Target, a threonine/serine exporter family protein from Enterocloster aldenensis (possibly a single domain of it): MEVSRYLDLFVDIGQAMLEAGAGIHRVEDTIYRLCGAYGLGRADIFAIRSLILVTIREDTGKSYTDSRRIYGIGTNMARLEELNALSRYICRERPEAAEIDSEKGRMRGEEDEGKI

Starting nanobody: QVQLVESGGGPVEAGGSLRLSCAASGRTKSIILMAWFRQAPGKEREFLSVLNWNLGTTSIADSVKGRFTMSRDPAKITVYLQMNGLKPEDTAVYYCAAITTASGGFRSSASLYSDWGQGTQVTVSS

In silico complex, binder last:
């Protein structure tokens, strides 16, 4: 449950980065570092322009997989800077999942940022 | 950059129980994982259990599942290894270890652990 929740949040960040125009290697590195910061286990990350696939393997053979189909990629440097800053913050401070959820909601451009 | 101090080891008869403690000090906010390993003479260090500090979850090696339990006291920044049903083959030096730098490897790999205690001897007599 907890591993899957954090994995989902981290893949959300990677997806947002890819949609904002981040390079594939940067997206994979970001997810890898986030998973490592929380000690989730061995992360294997595969991203292409249309798909992000992540598997976390625990020492006991249990694994957790999350995948995201990517429908569109743009260029948004401001958003990319925000996502990079968020990922660095998460790796440094290791906030609880609820705080990560709150920050992602704010960055999606809700009412106060004028985006839906 | 944490200091780890194990205690609670010693002689015990087969079938007996011991509870090991490992107190952490120093830069304890950097702790990501804490783990127990053991090393019998002439053998490599063997992974026993790991606790994820942020998630509070534990995982235990199959070889000791059902007999050993890992736990923590967050207020004392201490982890424990409760060892029941001890056997002569459990005789070893028991080590506490911590990961304080993000890593993507298997948590059972001793090479990923940055900080180690000095170890405590457990001797199980038949």
């Amino acid at each position: 449950m907890e591993v899957s929740r954090y994995l989902d949040l981290f893949v959300d960040i990677g997806q947002a980065m890819l949609e904002a125009g981040a390079g594939i290697h940067r997206v994979e590195d970001t997810i890898y570092r986030l998973c490592g910061a929380y000690g989730l286990g061995r992360a294997d990350i595969f991203a292409i322009r249309s798909l992000i696939l992540v598997t976390i393997r625990e020492d006991t053979g249990k694994s957790y997989t999350d995948s995201r189909r990517i429908y569109g990629i743009g260029t948004n440097m401001a958003r990319l800077e925000e996502l990079n800053a968020l990922s660095r913050y998460i790796c440094r401070e290791r906030p609880e999942a609820a705080e990560i959820d709150s920050e992602k909601g704010r960055m999606r451009g809700e009412e106060d940022e004028g985006k839906i | 950059q944490v200091q780890l101090v194990e205690s609670g080891g010693g002689p015990v008869e087969a079938g007996g129980s011991l509870r090991l403690s490992c107190a952490a000090s120093g830069r304890t906010k950097s702790i990501i994982l804490m783990a127990w390993f053991r090393q019998a003479p002439g053998k490599e260090r063997e992974f026993l259990s790991v606790l994820n500090w942020n998630l509070g979850t534990t995982s235990i090696a199959d070889s000791v599942k059902g007999r050993f339990t890992m736990s923590r006291d967050p207020a004392k920044i201490t982890v424990y290894l409760q060892m029941n049903g001890l056997k002569p083959e459990d005789t070893a030096v028991y080590y506490c270890a911590a990961i304080t730098t993000a890593s993507g490897g298997f948590r059972s790999s001793a090479s990923l652990y940055s900080d180690w205690g000095q170890g405590t001897q457990v001797t199980v007599s038949s």

The site spans helical target residues, including Glu2, Tyr6 and Gly36 to Tyr38, strand residues such as Arg42, Arg57 and Glu58, and loop residues such as Asp59 and Arg94. The nanobody reaches it with all three CDR loops, and its residues are numbered sequentially, with no antibody scheme.

Every structure and outcome here comes from computation, and no affinity has been measured. Each variant is compared with the baseline, the best design so far.

Would T101P disrupt binding to the target? The binder's Thr101, in CDR3, makes no steady contact with it.

Prediction: Yes, severely. The variant has no reliable docked pose. Lost contacts can't explain this, but proline restricts the backbone and may bend the loop out of shape.

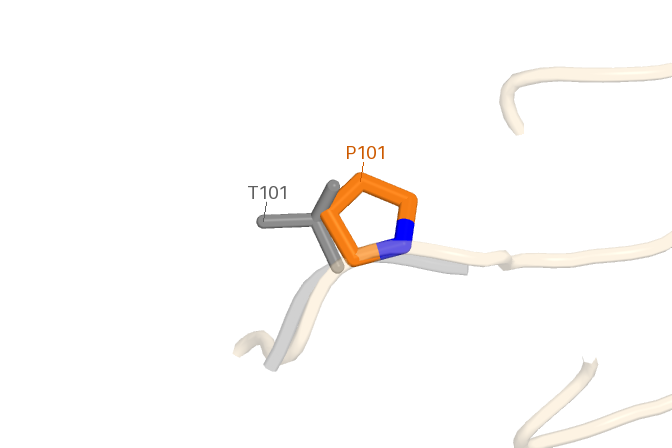
T101P, with no target residue near enough to draw; close-ups show the old side chain in gray, the new in orange and target residues in blue. These views use one predicted model apiece and draw its polar contacts as dashes; the text counts only contacts that most of the models share.

What's the call on L55E: keep, cut or indifferent? Leu55 in CDR2 rests against the target's Glu2 and Tyr6.

Prediction: Cut; binding worsens sharply. No convincing complex forms. Glutamate probably fails to replace leucine's greasy packing, and it brings a negative charge toward Glu2.

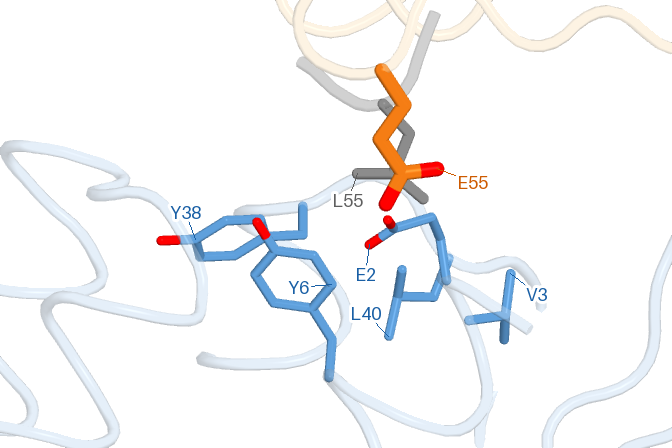
L55E overlaid on the baseline pose, with target Glu2, Val3, Tyr6, Tyr38 and Leu40.

Does the F106T variant still hold onto the target as well as before? CDR3's Phe106 lies against the target's Arg42 and Arg57.

Prediction: Yes, about as well. Threonine only grazes target Asp59, while the binder's Asn54 gains a hydrogen bond to the Arg94 backbone and its Thr57 meets Glu2. The ring seems dispensable, or these gains offset its loss. Phe106 stays.

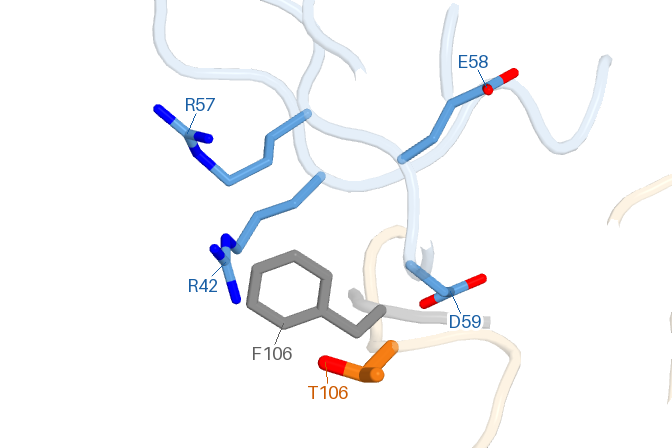
F106T with target Arg42, Arg57, Glu58 and Asp59.

Is binding preserved in the N52G variant? Asn52 in CDR2 hydrogen-bonds to the backbone of target Tyr38 and Gly39.

Prediction: No, it's greatly reduced. The nanobody finds no dependable placement. Glycine has no side chain to make those bonds, which likely anchor CDR2.

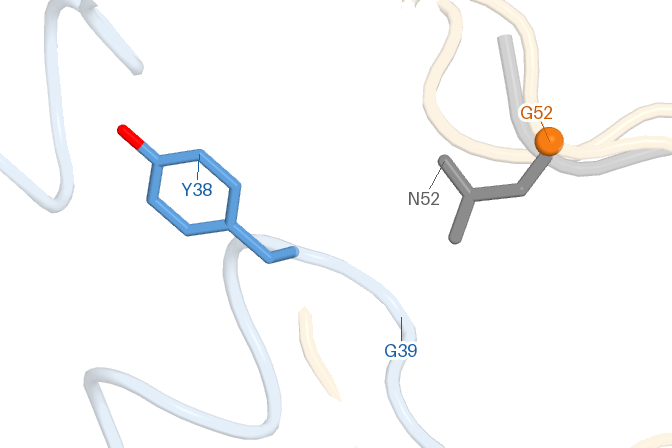
N52G overlaid on the baseline pose, with target Tyr38 and Gly39.

Would S103W disrupt binding? Ser103 in CDR3 just brushes the target's Gly36.

Prediction: Yes, binding weakens. Trp103 makes a backbone-to-backbone hydrogen bond with Gly36, but in CDR2, Asn54 stops packing on target Arg94 and Leu55 leaves Glu2. The bulky ring may shift the whole nanobody, so Ser103 stays.

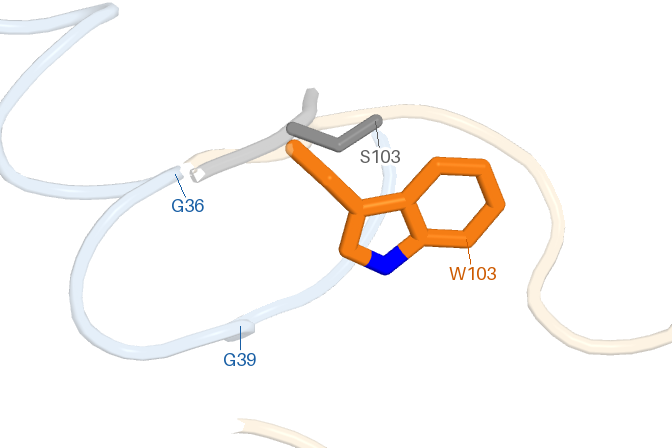
S103W with target Gly36 and Gly39.

Keep, cut or indifferent for A102G? CDR3's Ala102 sits against Gly36 and Ala37 on a target helix.

Prediction: Cut; binding falls steeply. Only a methyl group is removed, yet no credible pose remains. That methyl probably fits snugly against the helix, and glycine may also loosen the loop.

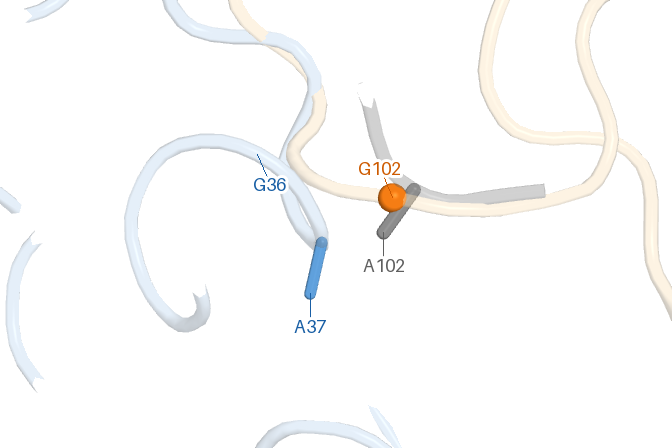
A102G overlaid on the baseline pose, with target Gly36 and Ala37.

Does the G105D variant hold on as well as before? Gly105 in CDR3 makes only glancing contact with target Gly41 and Arg42.

Prediction: Yes, and even better. Asp105 forms a salt bridge with Arg42. Elsewhere, the binder's Ile32 now packs on Arg94, and its Asn54 packs on Tyr38 and bonds to the Arg94 backbone. Pairing opposite charges is the likely source of the gain, and G105D joins the baseline.

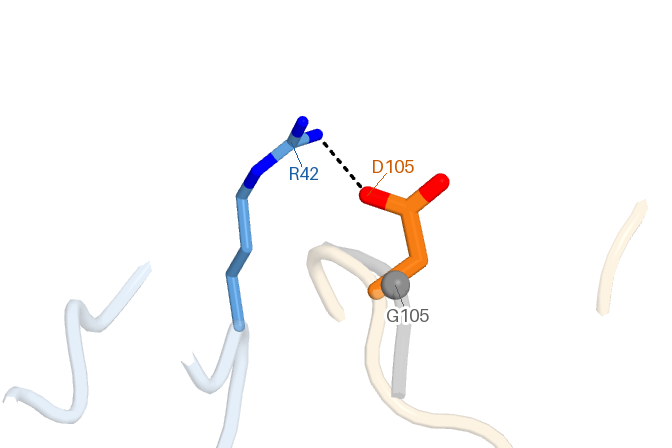
G105D with target Arg42.

Is binding preserved with N54V? Asn54 in CDR2 packs against target Tyr38 and Arg94, and hydrogen-bonds to both the side chain and backbone of Arg94.

Prediction: Yes, essentially preserved. Valine keeps the packing without the hydrogen bonds, although the binder's Ile32 loses Tyr38 and Arg94 and its Leu55 loses Val3. Filling the space may matter more here than bonding. The baseline keeps Asn54.

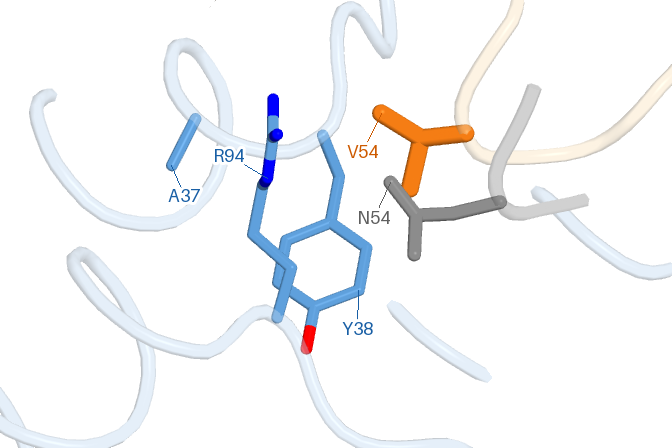
N54V with target Ala37, Tyr38 and Arg94.

Would L55N disrupt binding? In the current baseline, the binder's Leu55 nestles among target Glu2, Val3, Tyr6 and Leu40.

Prediction: Yes, badly. The complex no longer settles into a clear arrangement. Asparagine is neutral and close to leucine in size, so polarity itself looks like the problem on this largely hydrophobic patch.

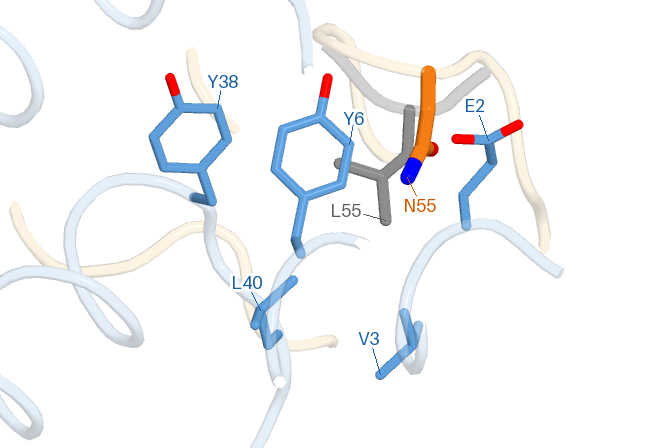
L55N overlaid on the baseline pose, with target Glu2, Val3, Tyr6, Tyr38 and Leu40.

What about L55R: keep, cut or indifferent? It replaces the same leucine, whose four target contacts include the acidic Glu2.

Prediction: Cut; binding is far worse. Arginine could in principle pair with Glu2, but no trustworthy pose emerges. Acidic, neutral polar and basic replacements all fare alike, which points to a need for hydrophobic packing.

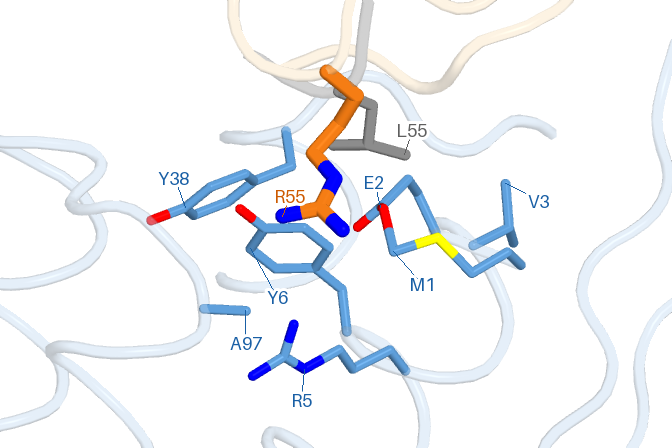
L55R overlaid on the baseline pose, with target residues including Glu2, Val3, Arg5, Tyr6 and Tyr38.

Does the I32N variant still hold on as well? The binder's Ile32, in CDR1, presses against target Ala37, Tyr38 and Arg94.

Prediction: No, it holds on much less well. Its placement on the target becomes uncertain. Burying a polar amide where isoleucine met a methyl group and an aromatic ring is probably costly.

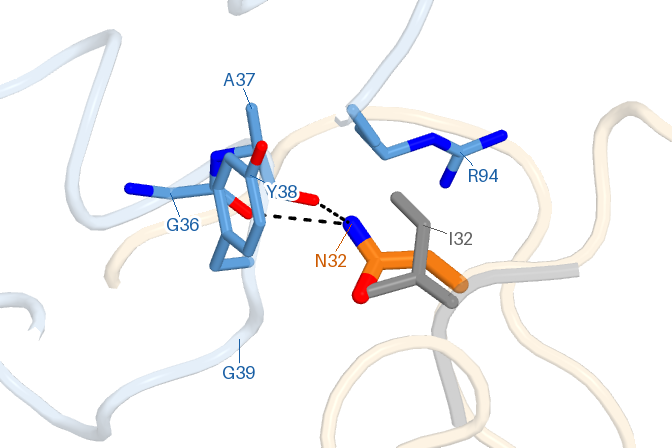
I32N with target Gly36, Ala37, Tyr38, Gly39 and Arg94.

Is binding preserved in the G104N variant? CDR3's Gly104 lightly touches target Tyr32, Gly36, Gly41, Arg42 and Ala43.

Prediction: Preserved and greatly improved. Asn104 packs on Tyr32 and Ala43, hydrogen-bonds to the Tyr32 backbone, and makes a backbone-to-backbone bond with Ala43. It appears to fill a gap between helix and strand, tying the loop to both. G104N enters the baseline alongside G105D.

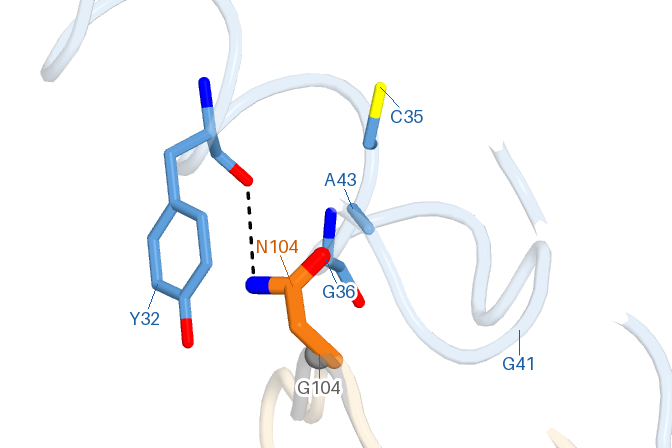
G104N with target Tyr32, Cys35, Gly36, Gly41 and Ala43.

Would S103G disrupt binding? The binder's Ser103 now shares a backbone-to-backbone hydrogen bond with target Gly36.

Prediction: No, binding looks undisturbed. Glycine keeps that bond, which needs no side chain. Ala102 loses its packing on target Gly36, Asn104 its backbone bond to Ala43 and Ser108 its packing on Asp59, all at little apparent cost. Given the tryptophan result, small residues seem to suit this position. Ser103 remains.

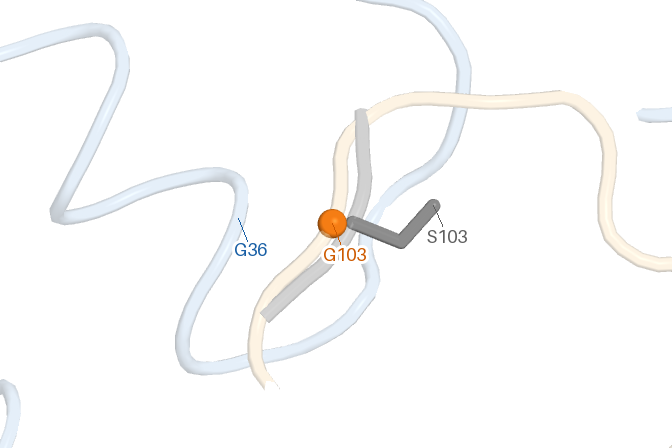
S103G with target Gly36.

Is T57Y a keep, a cut or indifferent? The binder's Thr57, in CDR2, scarcely reaches target Glu2.

Prediction: Cut; binding worsens. Tyrosine packs on target Val3 and hydrogen-bonds to Glu58, so the contacts don't explain the decline. Touching more of the target is no guarantee of a better design.

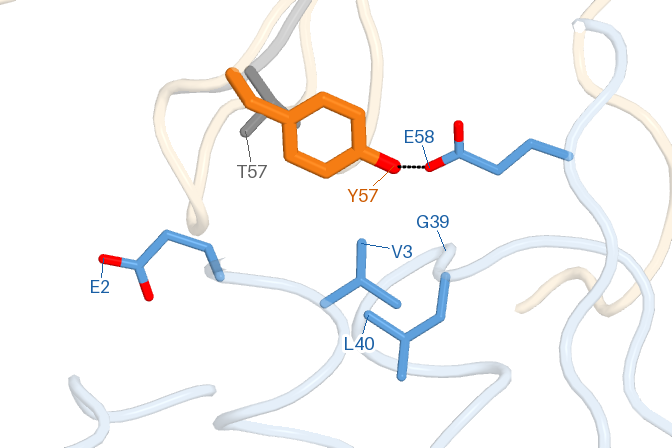
T57Y with target Glu2, Val3, Gly39, Leu40 and Glu58.

Does the N104D variant hold on as well as before? The binder's Asn104 packs against target Tyr32 and Ala43 and bonds to the backbone of each.

Prediction: No, it holds on far less well. Aspartate still packs on Tyr32 and hydrogen-bonds to it, but both backbone bonds and the Ala43 packing go. The binder's Ile32 also loses Ala37 and Tyr38, and Ser103 loses its bond to Gly36, though Arg107 gains one to the Gly39 backbone. Asparagine's amide can donate a hydrogen bond to a backbone carbonyl and aspartate's carboxylate cannot, which likely explains the gap.

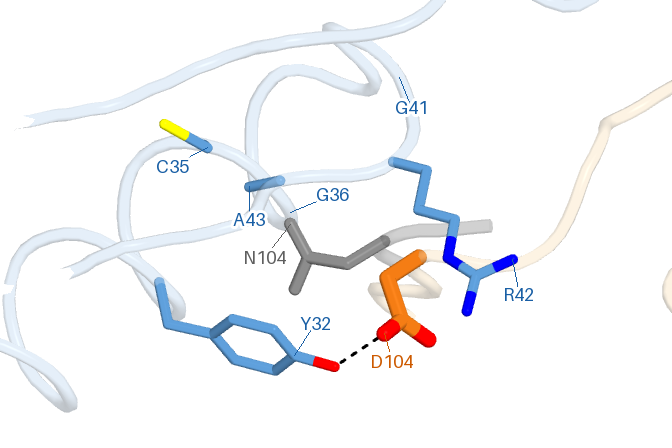
N104D with target Tyr32, Cys35, Gly36, Gly41, Arg42 and Ala43.

Is binding preserved with F106M? The binder's Phe106 now spreads across target Arg42, Arg57, Glu58 and Asp59.

Prediction: Yes, essentially unchanged. Methionine keeps the packing on both arginines. The binder's Thr57 picks up Glu2, while Asn104 loses its backbone bond to Ala43. As with threonine, an aromatic ring seems optional here, and the mutation isn't carried forward.

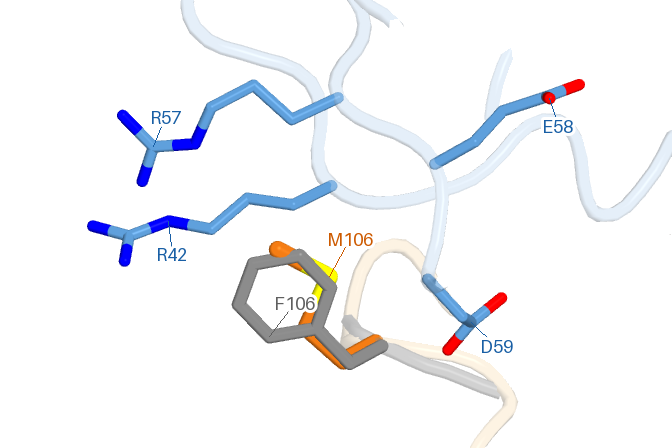
F106M with target Arg42, Arg57, Glu58 and Asp59.

The best design overall carries G104N and G105D. It has a confidently modelled interface and is predicted to bind far better than the starting nanobody.

Final sequence: QVQLVESGGGPVEAGGSLRLSCAASGRTKSIILMAWFRQAPGKEREFLSVLNWNLGTTSIADSVKGRFTMSRDPAKITVYLQMNGLKPEDTAVYYCAAITTASNDFRSSASLYSDWGQGTQVTVSS

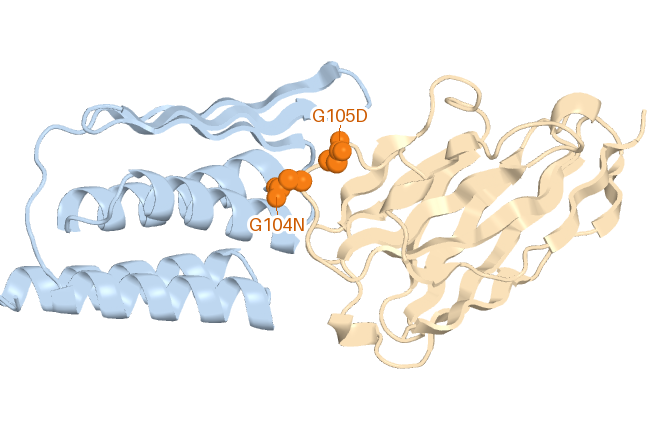
The final complex, with the target in pale blue, the binder in pale orange and the side chains that differ from the start as orange spheres.

So what does this target want? The predictions favor hydrophobic side chains at three binder positions: Leu55 against target Val3, Tyr6 and Leu40, Ile32 against Ala37, Tyr38 and Arg94, and the small Ala102 against Gly36. They also favor neutral amides that reach the target's backbone, with Asn52 at Tyr38 and Asn104 at Tyr32, and an acid at position 105 to pair with Arg42.

The binder's Arg107 forms salt bridges with target Glu58 and Asp59, Ser108 bonds to Asp59, and the backbones of Lys29 and Ile31 bond to Arg94, but no variant tests these residues. There is some latitude at binder positions 54 and 106, and at 103 if the residue stays small.

The predictions argue against polar or charged residues at binder position 55, asparagine at 32, glycine at 52 or 102, proline at 101, aspartate at 104, and large aromatic rings at 57 or 103.